Designing a minibinder for a Pseudomonas DUF3077 domain-containing protein

Target, the DUF3077 domain-containing protein: MDFFESSFLEDESMRPKNSTTLLAKQAPLLTRVQEFHEAYSAGECFFSVSSGIPVGDALNEASAILGAAESVSSKLQDDGLDANGVYCIRLMIKAAQALINAGIVSVEHAGYQEGFQ

Starting binder: SPVEALLSQAKSAIESGDDVVAHAVLLLMKYAVRPESDPEDRRRLLDAMEGIAERFPELRELYERLRAAIAQ

Structure prediction before any mutation:
Amino acid sequence: MDFFESSFLEDESMRPKNSTTLLAKQAPLLTRVQEFHEAYSAGECFFSVSSGIPVGDALNEASAILGAAESVSSKLQDDGLDANGVYCIRLMIKAAQALINAGIVSVEHAGYQEGFQ
Amino acid sequence: SPVEALLSQAKSAIESGDDVVAHAVLLLMKYAVRPESDPEDRRRLLDAMEGIAERFPELRELYERLRAAIAQ
């Protein structure tokens, strides 16, 4: 379910519907840039989430990355720890967090402007 | 360098046939290939992504989608 649901069915409290305020059909909420994973020797971040990604897409991608991290974790449980697998899990967790953080600022900003409920 | 770390992990996954780690590395490489990155590093990362797709045919479709997203 995305932010662009029509209000023609969702306007009234007479129905047994979730009472979550529907966002009017508006421009999609977009990510802000979010760098992550500071390089050990340089003090700069190795990865970046770009600005301008629809927040729903960023959240879907974070979910997919966490699924892949779960797959690597399951492999390590079955086969034993190795440095490559652990490194990948750590980076995937950081990437998913960065995707969420890149979108959450815009969600909070929209809530303040719209009286988000 | 962070680029060297990802490249090393790609090579290791290819050599060992570790498709689970290869999948994870491929996803992460998308976020390392940035317009402001050193051009040589970008080239090496893109080459490694292609190497993963060659080694693990099941990742070819994902690679093509990620490569297209990077080109935009």

Nothing here was measured in an experiment; all structures and binding effects are computational predictions.

Design 1. What do the binder changes Gln9Val and Val20Gln do to the strength of the complex? Prediction: Nothing notable. Position 9, in the binder's first helix, trades contact with target Asn84 for Cys88. Position 20, in the second helix, shifts from target Ser71 to Gly67 and Ala68. The exchanges may be roughly even, and the starting binder remains the parent sequence, the best so far, on which the next design is built.

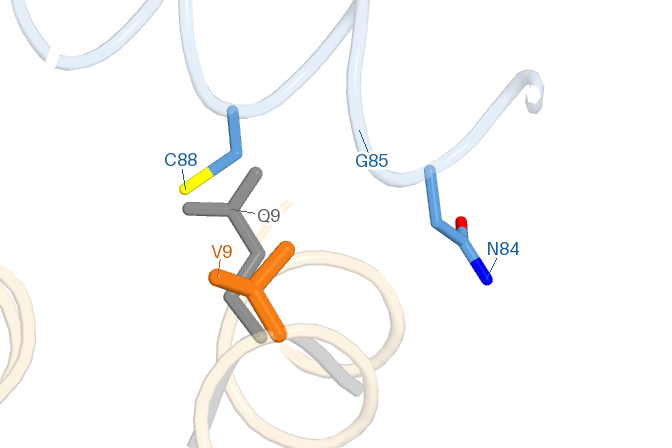
Gln9Val near target Asn84 and Cys88, with the old side chain overlaid in gray, the new one in orange and target residues in blue. Each close-up shows one of several predicted models, with close polar atoms joined by dashes; the description keeps to bonds found in a majority of the models.

Design 2. Does the variant with Pro2Lys and Val25Met bind more tightly than the parent sequence? Prediction: No, much less tightly. In the parent, Pro2 rests on target Phe46 and Val25 grazes target Cys88. The variant cannot be placed reliably, so its contacts are unknown. A flexible, charged lysine may suit the aromatic ring less well than proline does, or methionine may need too much room.

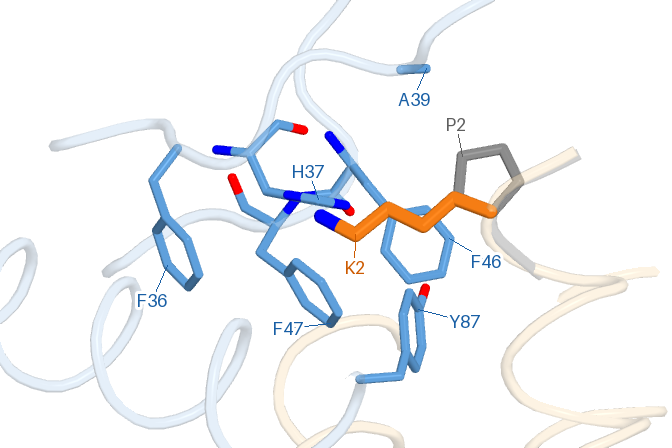
Pro2Lys overlaid on the parent's pose, near target Phe46, Phe47 and Tyr87.

Design 3. Is binding better after Val20Gln, His23Tyr and Ala32Leu, or not? Prediction: Better, by a large margin. Binder His23 has no steady partner, whereas Tyr23 hydrogen-bonds to target Glu61 and lies against Ala64. Leu32 covers target Phe46 and Phe47, where alanine reaches only Phe47. Position 20 again leaves target Ser71, now just brushing Gly67 and Ala68. Elsewhere, binder Leu28 exchanges target Met92 for Phe47, and binder Tyr31 gains a hydrogen bond to the backbone of target Ser48. The longer reach at 23 and 32 plausibly helps, though neither change is tested alone. All three are carried forward in the new parent sequence.

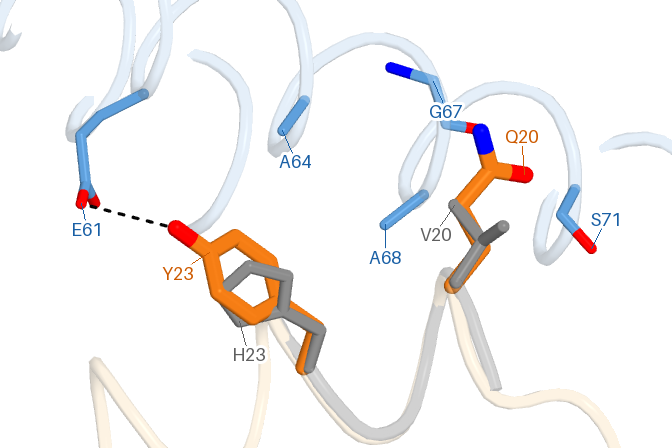
Val20Gln and His23Tyr, with the old side chains overlaid, near target Glu61, Ala64, Ala68 and Ser71.

Design 4. What do Ala5Phe, Tyr23Phe and Leu27Phe do to affinity for the target? Prediction: They lower it sharply. The parent's Ala5 sits against target Asn84 and Tyr87, Tyr23 bonds to target Glu61, and Leu27 skims target Glu61 and Ile65. No dependable arrangement emerges for the variant. Phenylalanine lacks the hydroxyl for the bond at 23, and the rings at 5 and 27 may crowd the interface.

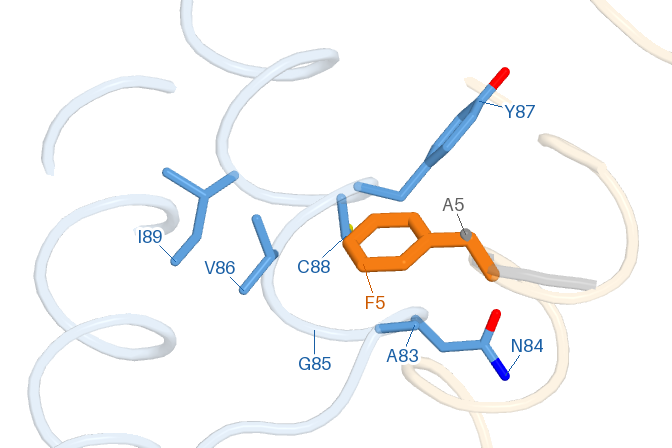
Ala5Phe overlaid on the parent's pose, near target Asn84, Tyr87 and Cys88.

Design 5. Do Ala5Asn, Ser8Gln and Arg34Val leave binding unchanged? Prediction: No, binding drops steeply. The parent's Ala5 and Ser8 both meet target Asn84, and its Arg34 hydrogen-bonds to the backbone of target Phe46. The variant's placement is uncertain. Larger side chains at 5 and 8 could push the first helix away, and valine has no side-chain donor to replace arginine's.

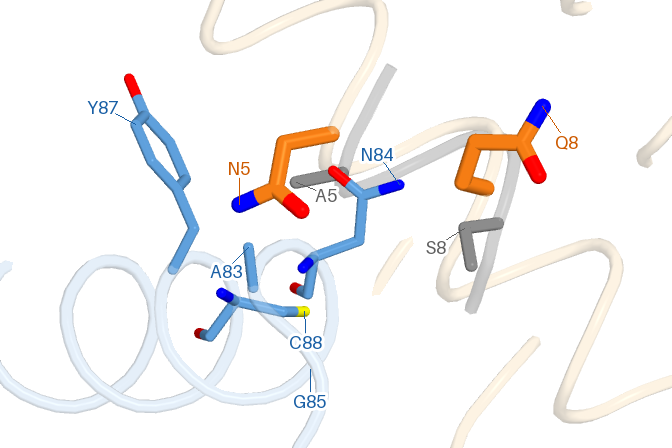
Ala5Asn and Ser8Gln overlaid on the parent's pose, near target Asn84 and Tyr87.

Design 6. What do Ala5Asn and Ser12Asp do to the strength of the complex? Prediction: They weaken it greatly. Binder Ser12 lightly touches target Lys75, so aspartate might seem to offer a salt bridge, yet no convincing complex forms in the model. Asparagine again replaces the alanine facing target Asn84 and Tyr87, which makes it a suspect without clearing Ser12Asp.

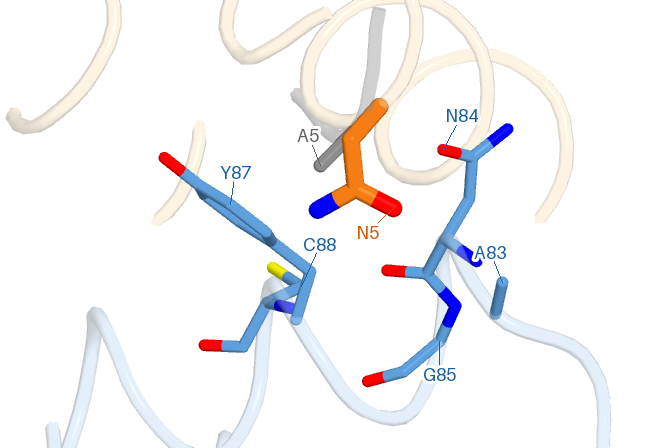
Ala5Asn overlaid on the parent's pose, near target Asn84, Tyr87 and Cys88.

Design 7. Does the variant with Pro2Ile, Gln20Asp and Leu32Ala bind more tightly than the parent sequence? Prediction: No, far less tightly. Ile2 keeps proline's partners, target Phe46 and Tyr87, and adds His37 and Phe47. However, Ala32 loses target Phe46, and Asp20 only grazes target Ala68. The hydrogen bonds from binder Tyr23 and Tyr31 disappear, and Leu28 slips from target Phe47 back to Met92. These losses probably outweigh anything isoleucine adds.

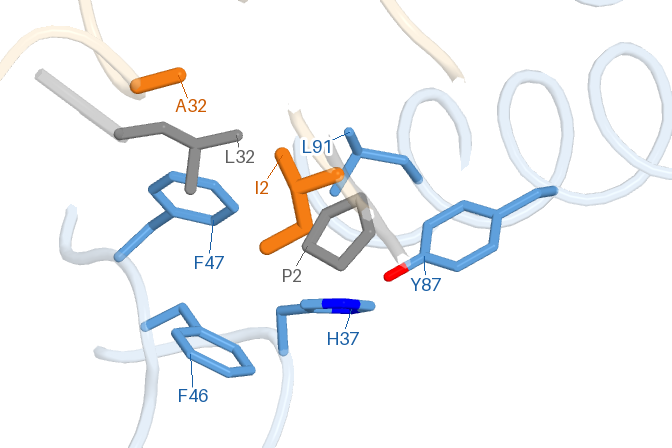
Pro2Ile and Leu32Ala with target His37, Phe46, Phe47 and Tyr87.

Design 8. Is binding better after Pro2Thr and Gln20Tyr, or not? Prediction: It is much worse. Thr2 hydrogen-bonds to target His37 and Tyr87 and swaps proline's contact with target Phe46 for Phe47. Tyr20, despite its size, scarcely reaches target Ala68. The contacts do not readily explain so large a drop, although new hydrogen bonds can yield little when they replace bonds to water.

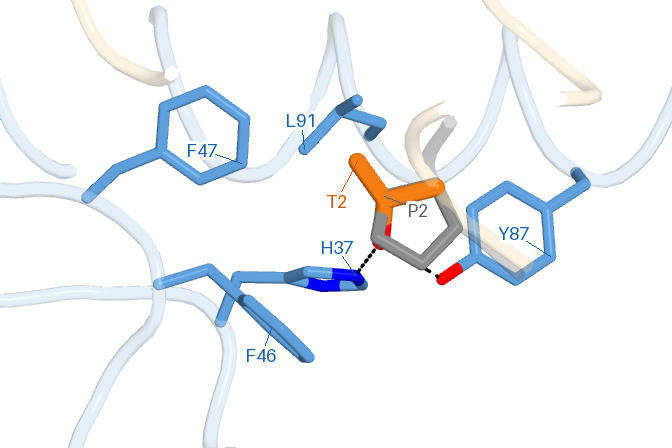
Pro2Thr with target His37, Phe46, Phe47 and Tyr87.

Design 9. What do Ala5Phe and Asp18Ala do to affinity for the target? Prediction: They lower it greatly. Asp18, in a binder loop, hydrogen-bonds to target Ser71 and forms a salt bridge with Lys75, and alanine's side chain can do neither. Phe5 again brings bulk to the spot facing target Asn84 and Tyr87. With no trustworthy model of the variant, either change could be responsible.

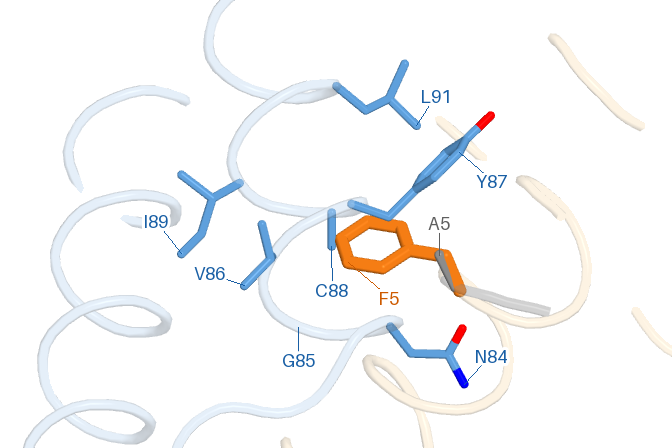
Ala5Phe overlaid on the parent's pose, near target Asn84, Tyr87 and Leu91.

Design 10. Do Ser1Ala, Ser8Asp and Tyr31Phe leave binding unchanged? Prediction: No, binding goes down. Position 1 brushes target Tyr87 either way. Asp8 keeps serine's contact with target Asn84 and adds a hydrogen bond, but sits near the like charge of target Asp82. Phe31 gains target Phe4 while losing the bond to the backbone of target Ser48. Repulsion and the missing hydroxyl are both plausible costs.

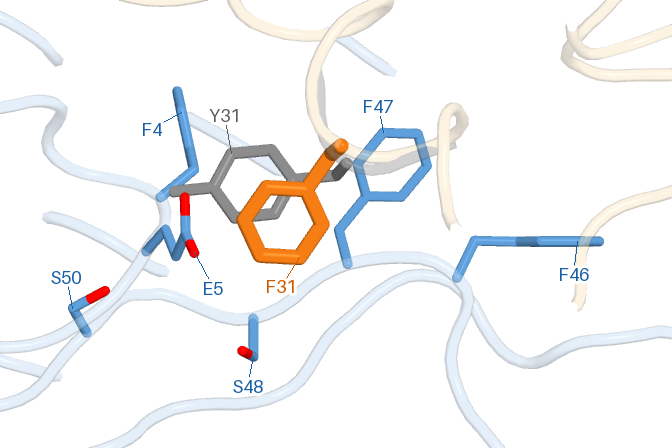
Tyr31Phe with target Phe4, Phe47 and Ser48.

Design 11. What do Ser1Leu and Pro2Met do to the strength of the complex? Prediction: They weaken it. Leu1 makes fuller contact with target Tyr87, and Met2 adds target His37, Phe47 and Leu91 to proline's partners. Meanwhile, binder Leu6, Tyr31 and Leu32 lose their packing against target Leu91, Ser48 and Phe46, respectively. A bulkier tip may win its contacts by disturbing the fit elsewhere.

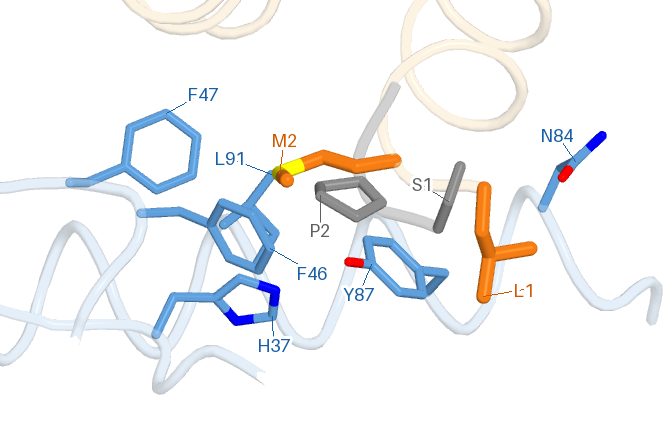
Pro2Met and Ser1Leu with target His37, Phe46, Phe47, Tyr87 and Leu91.

Design 12. Does the variant with Ala5Val, Gln9Met and Val25Asp bind more tightly than the parent sequence? Prediction: No, much less tightly. Val5 keeps target Tyr87 but loses Asn84, while Met9 meets target Cys88 as glutamine does. Asp25 gives up valine's light contact with target Cys88 and Met92. Binder Leu27 gains target Ile65, but Leu6 and Ser8 lose packing, and Tyr23 loses its bond to target Glu61. Branching at 5, or a charge near nonpolar residues at 25, may unseat the binder.

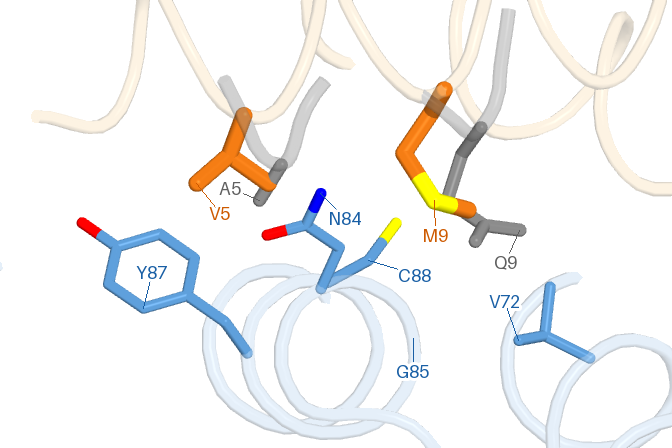
Gln9Met and Ala5Val with target Asn84, Tyr87 and Cys88.

Design 13. Is binding better after Gln9Val and Tyr31Gly, or not? Prediction: Better, yes. Val9 retains the contact with target Cys88. Gly31 gives up tyrosine's packing and its bond to target Ser48, and only skims target Phe46 and Phe47. In return, binder Leu28 gains target Phe4, and binder Lys30 forms a salt bridge with target Asp2. Removing the ring may let the target's N-terminal segment approach, though valine's contribution cannot be separated out. Both changes enter the parent sequence.

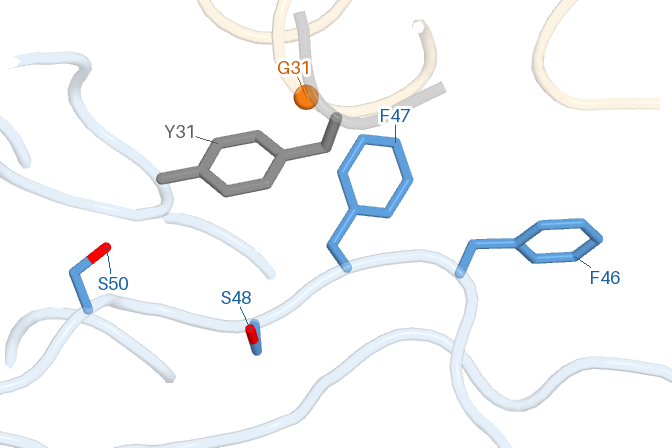
Tyr31Gly with target Phe46, Phe47 and Ser48.

Design 14. What do Ala5Thr, Gln20Asp and Leu46Ile do to affinity for the target? Prediction: They lower it sharply. In the parent, Ala5 meets target Asn84 and Tyr87, Gln20 lies over target Gly67 and Ala68, and Leu46 has no steady target partner. The variant finds no clear seat. Threonine may be too bulky, or aspartate poorly suited to that uncharged patch.

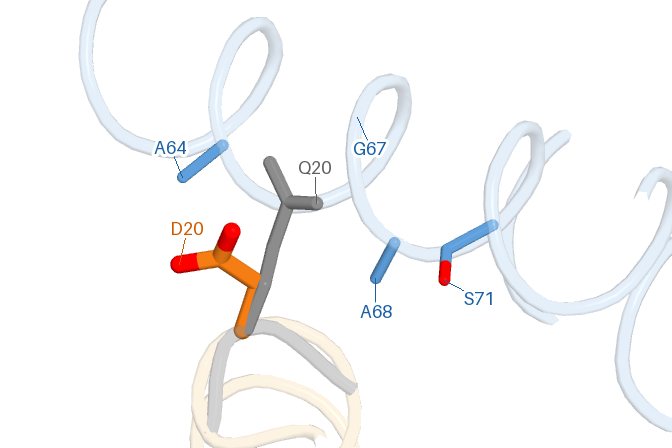
Gln20Asp overlaid on the parent's pose, near target Gly67 and Ala68.

Design 15. Do Ala5Ser, Asp18Val and Leu28Trp leave binding unchanged? Prediction: No, binding falls a long way. The parent's Leu28 nestles among target Phe4, Phe47 and Leu91, where tryptophan may not fit. Valine cannot keep Asp18's bond to target Ser71, and Ser5 adds polarity beside target Tyr87. The modelled complex is too uncertain to distinguish these causes.

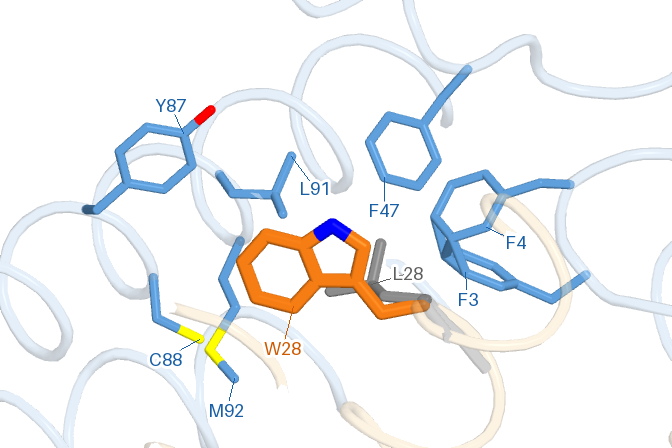
Leu28Trp overlaid on the parent's pose, near target Phe4, Phe47 and Leu91.

Design 16. What do Leu28Thr and Gly31Leu do to the strength of the complex? Prediction: They weaken it severely. Smaller, more polar threonine probably fills the space among target Phe4, Phe47 and Leu91 poorly. Leu31 restores bulk where glycine hardly touches target Phe46 and Phe47, perhaps obstructing the target's N-terminal segment. No reliable structure is obtained to check either idea.

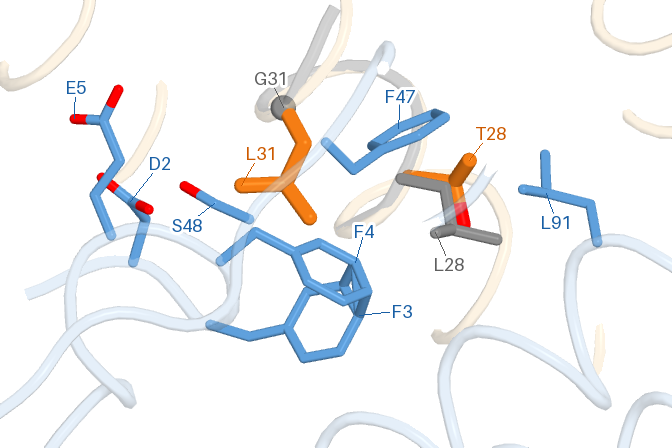
Leu28Thr and Gly31Leu overlaid on the parent's pose, near target Phe4, Phe47 and Leu91.

Design 17. Does the variant with Lys30Gly, Arg34Gly and Leu66Gly bind more tightly than the parent sequence? Prediction: Yes, more tightly. Target Asp2 loses its salt bridge with binder Lys30 and its contact with binder Leu66. Position 34 stops bonding to the backbone of target Phe46 and just grazes target Leu9. However, binder Gly31 gains a backbone-to-backbone hydrogen bond with target Ser6, and binder Glu36 settles against target Leu9. Trimming side chains may let the target's N-terminal strand and the following helix lie closer. No single change can be credited, and all three join the parent sequence.

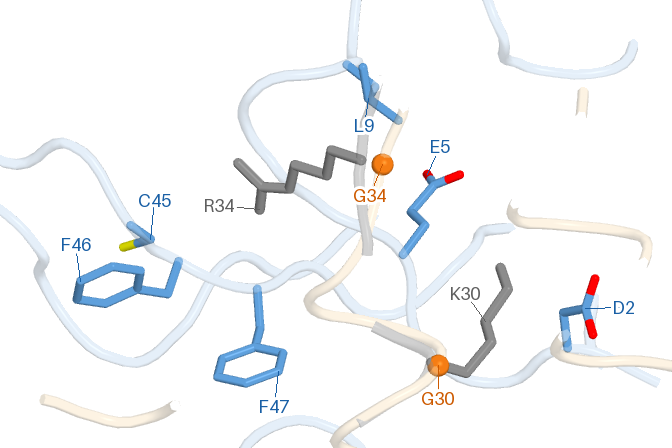
Arg34Gly and Lys30Gly with target Asp2, Leu9 and Phe46.

Design 18. Is binding better after Ser1Ile, Leu27Tyr and Ala69Asn, or not? Prediction: It is far worse. The parent's Leu27 presses against target Phe4, whereas Ser1 and Ala69 only brush target Tyr87 and Asp2, respectively. A larger ring with a polar tip at 27 might displace target Phe4, but the variant's position is unresolved and the other changes could contribute.

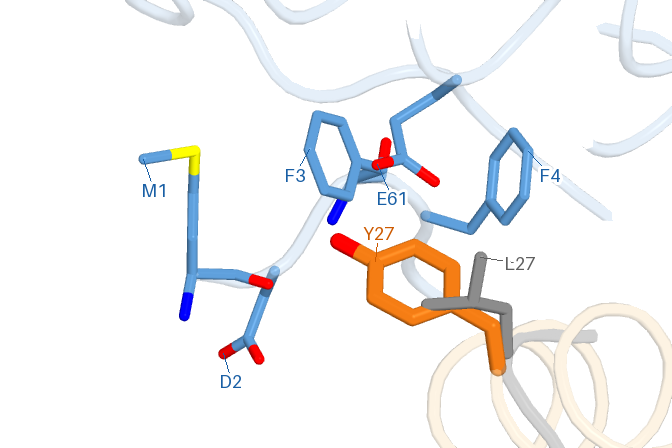
Leu27Tyr overlaid on the parent's pose, near target Asp2, Phe4 and Glu61.

The best predicted binder overall is design 17, computed to be far better than the start. It carries Gln9Val, Val20Gln, His23Tyr, Lys30Gly, Tyr31Gly, Ala32Leu, Arg34Gly and Leu66Gly.

Final binder: SPVEALLSVAKSAIESGDDQVAYAVLLLMGGLVGPESDPEDRRRLLDAMEGIAERFPELRELYERGRAAIAQ

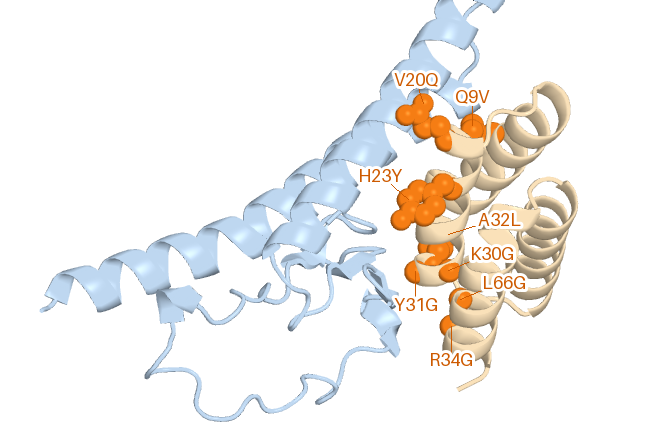
The final complex, with the target in pale blue, the binder in pale orange and side chains that differ from the start as orange spheres.

The predictions favor an interface carried by the binder's first two helices, though every preference is inferred from changes made in groups. On the first helix, they favor compact residues: Pro2 against target Phe46 and Tyr87, Ala5 against target Asn84 and Tyr87, and Ser8 against target Asn84. Binder Leu6 covers target Leu91, and either valine or glutamine at 9 can meet target Cys88. In the following loop, Asp18 supplies a hydrogen-bond acceptor for target Ser71.

On the second helix, they favor an uncharged residue at 20, tyrosine at 23 to bond with target Glu61, and medium-sized nonpolar side chains, here leucines, at 27, 28 and 32 for the surface formed by target Phe4, Phe46, Phe47 and Leu91. Glycines at binder positions 30, 31, 34 and 66 appear, as a group, to leave room for the target's N-terminal segment.

The predictions disfavor designs that replace binder Pro2, Ala5 or Asp18, put aspartate at 8, 12, 20 or 25, add aromatic bulk at 27 or 28, or shorten Leu28 or Leu32. They also caution against adding local contacts at the expense of the fit elsewhere.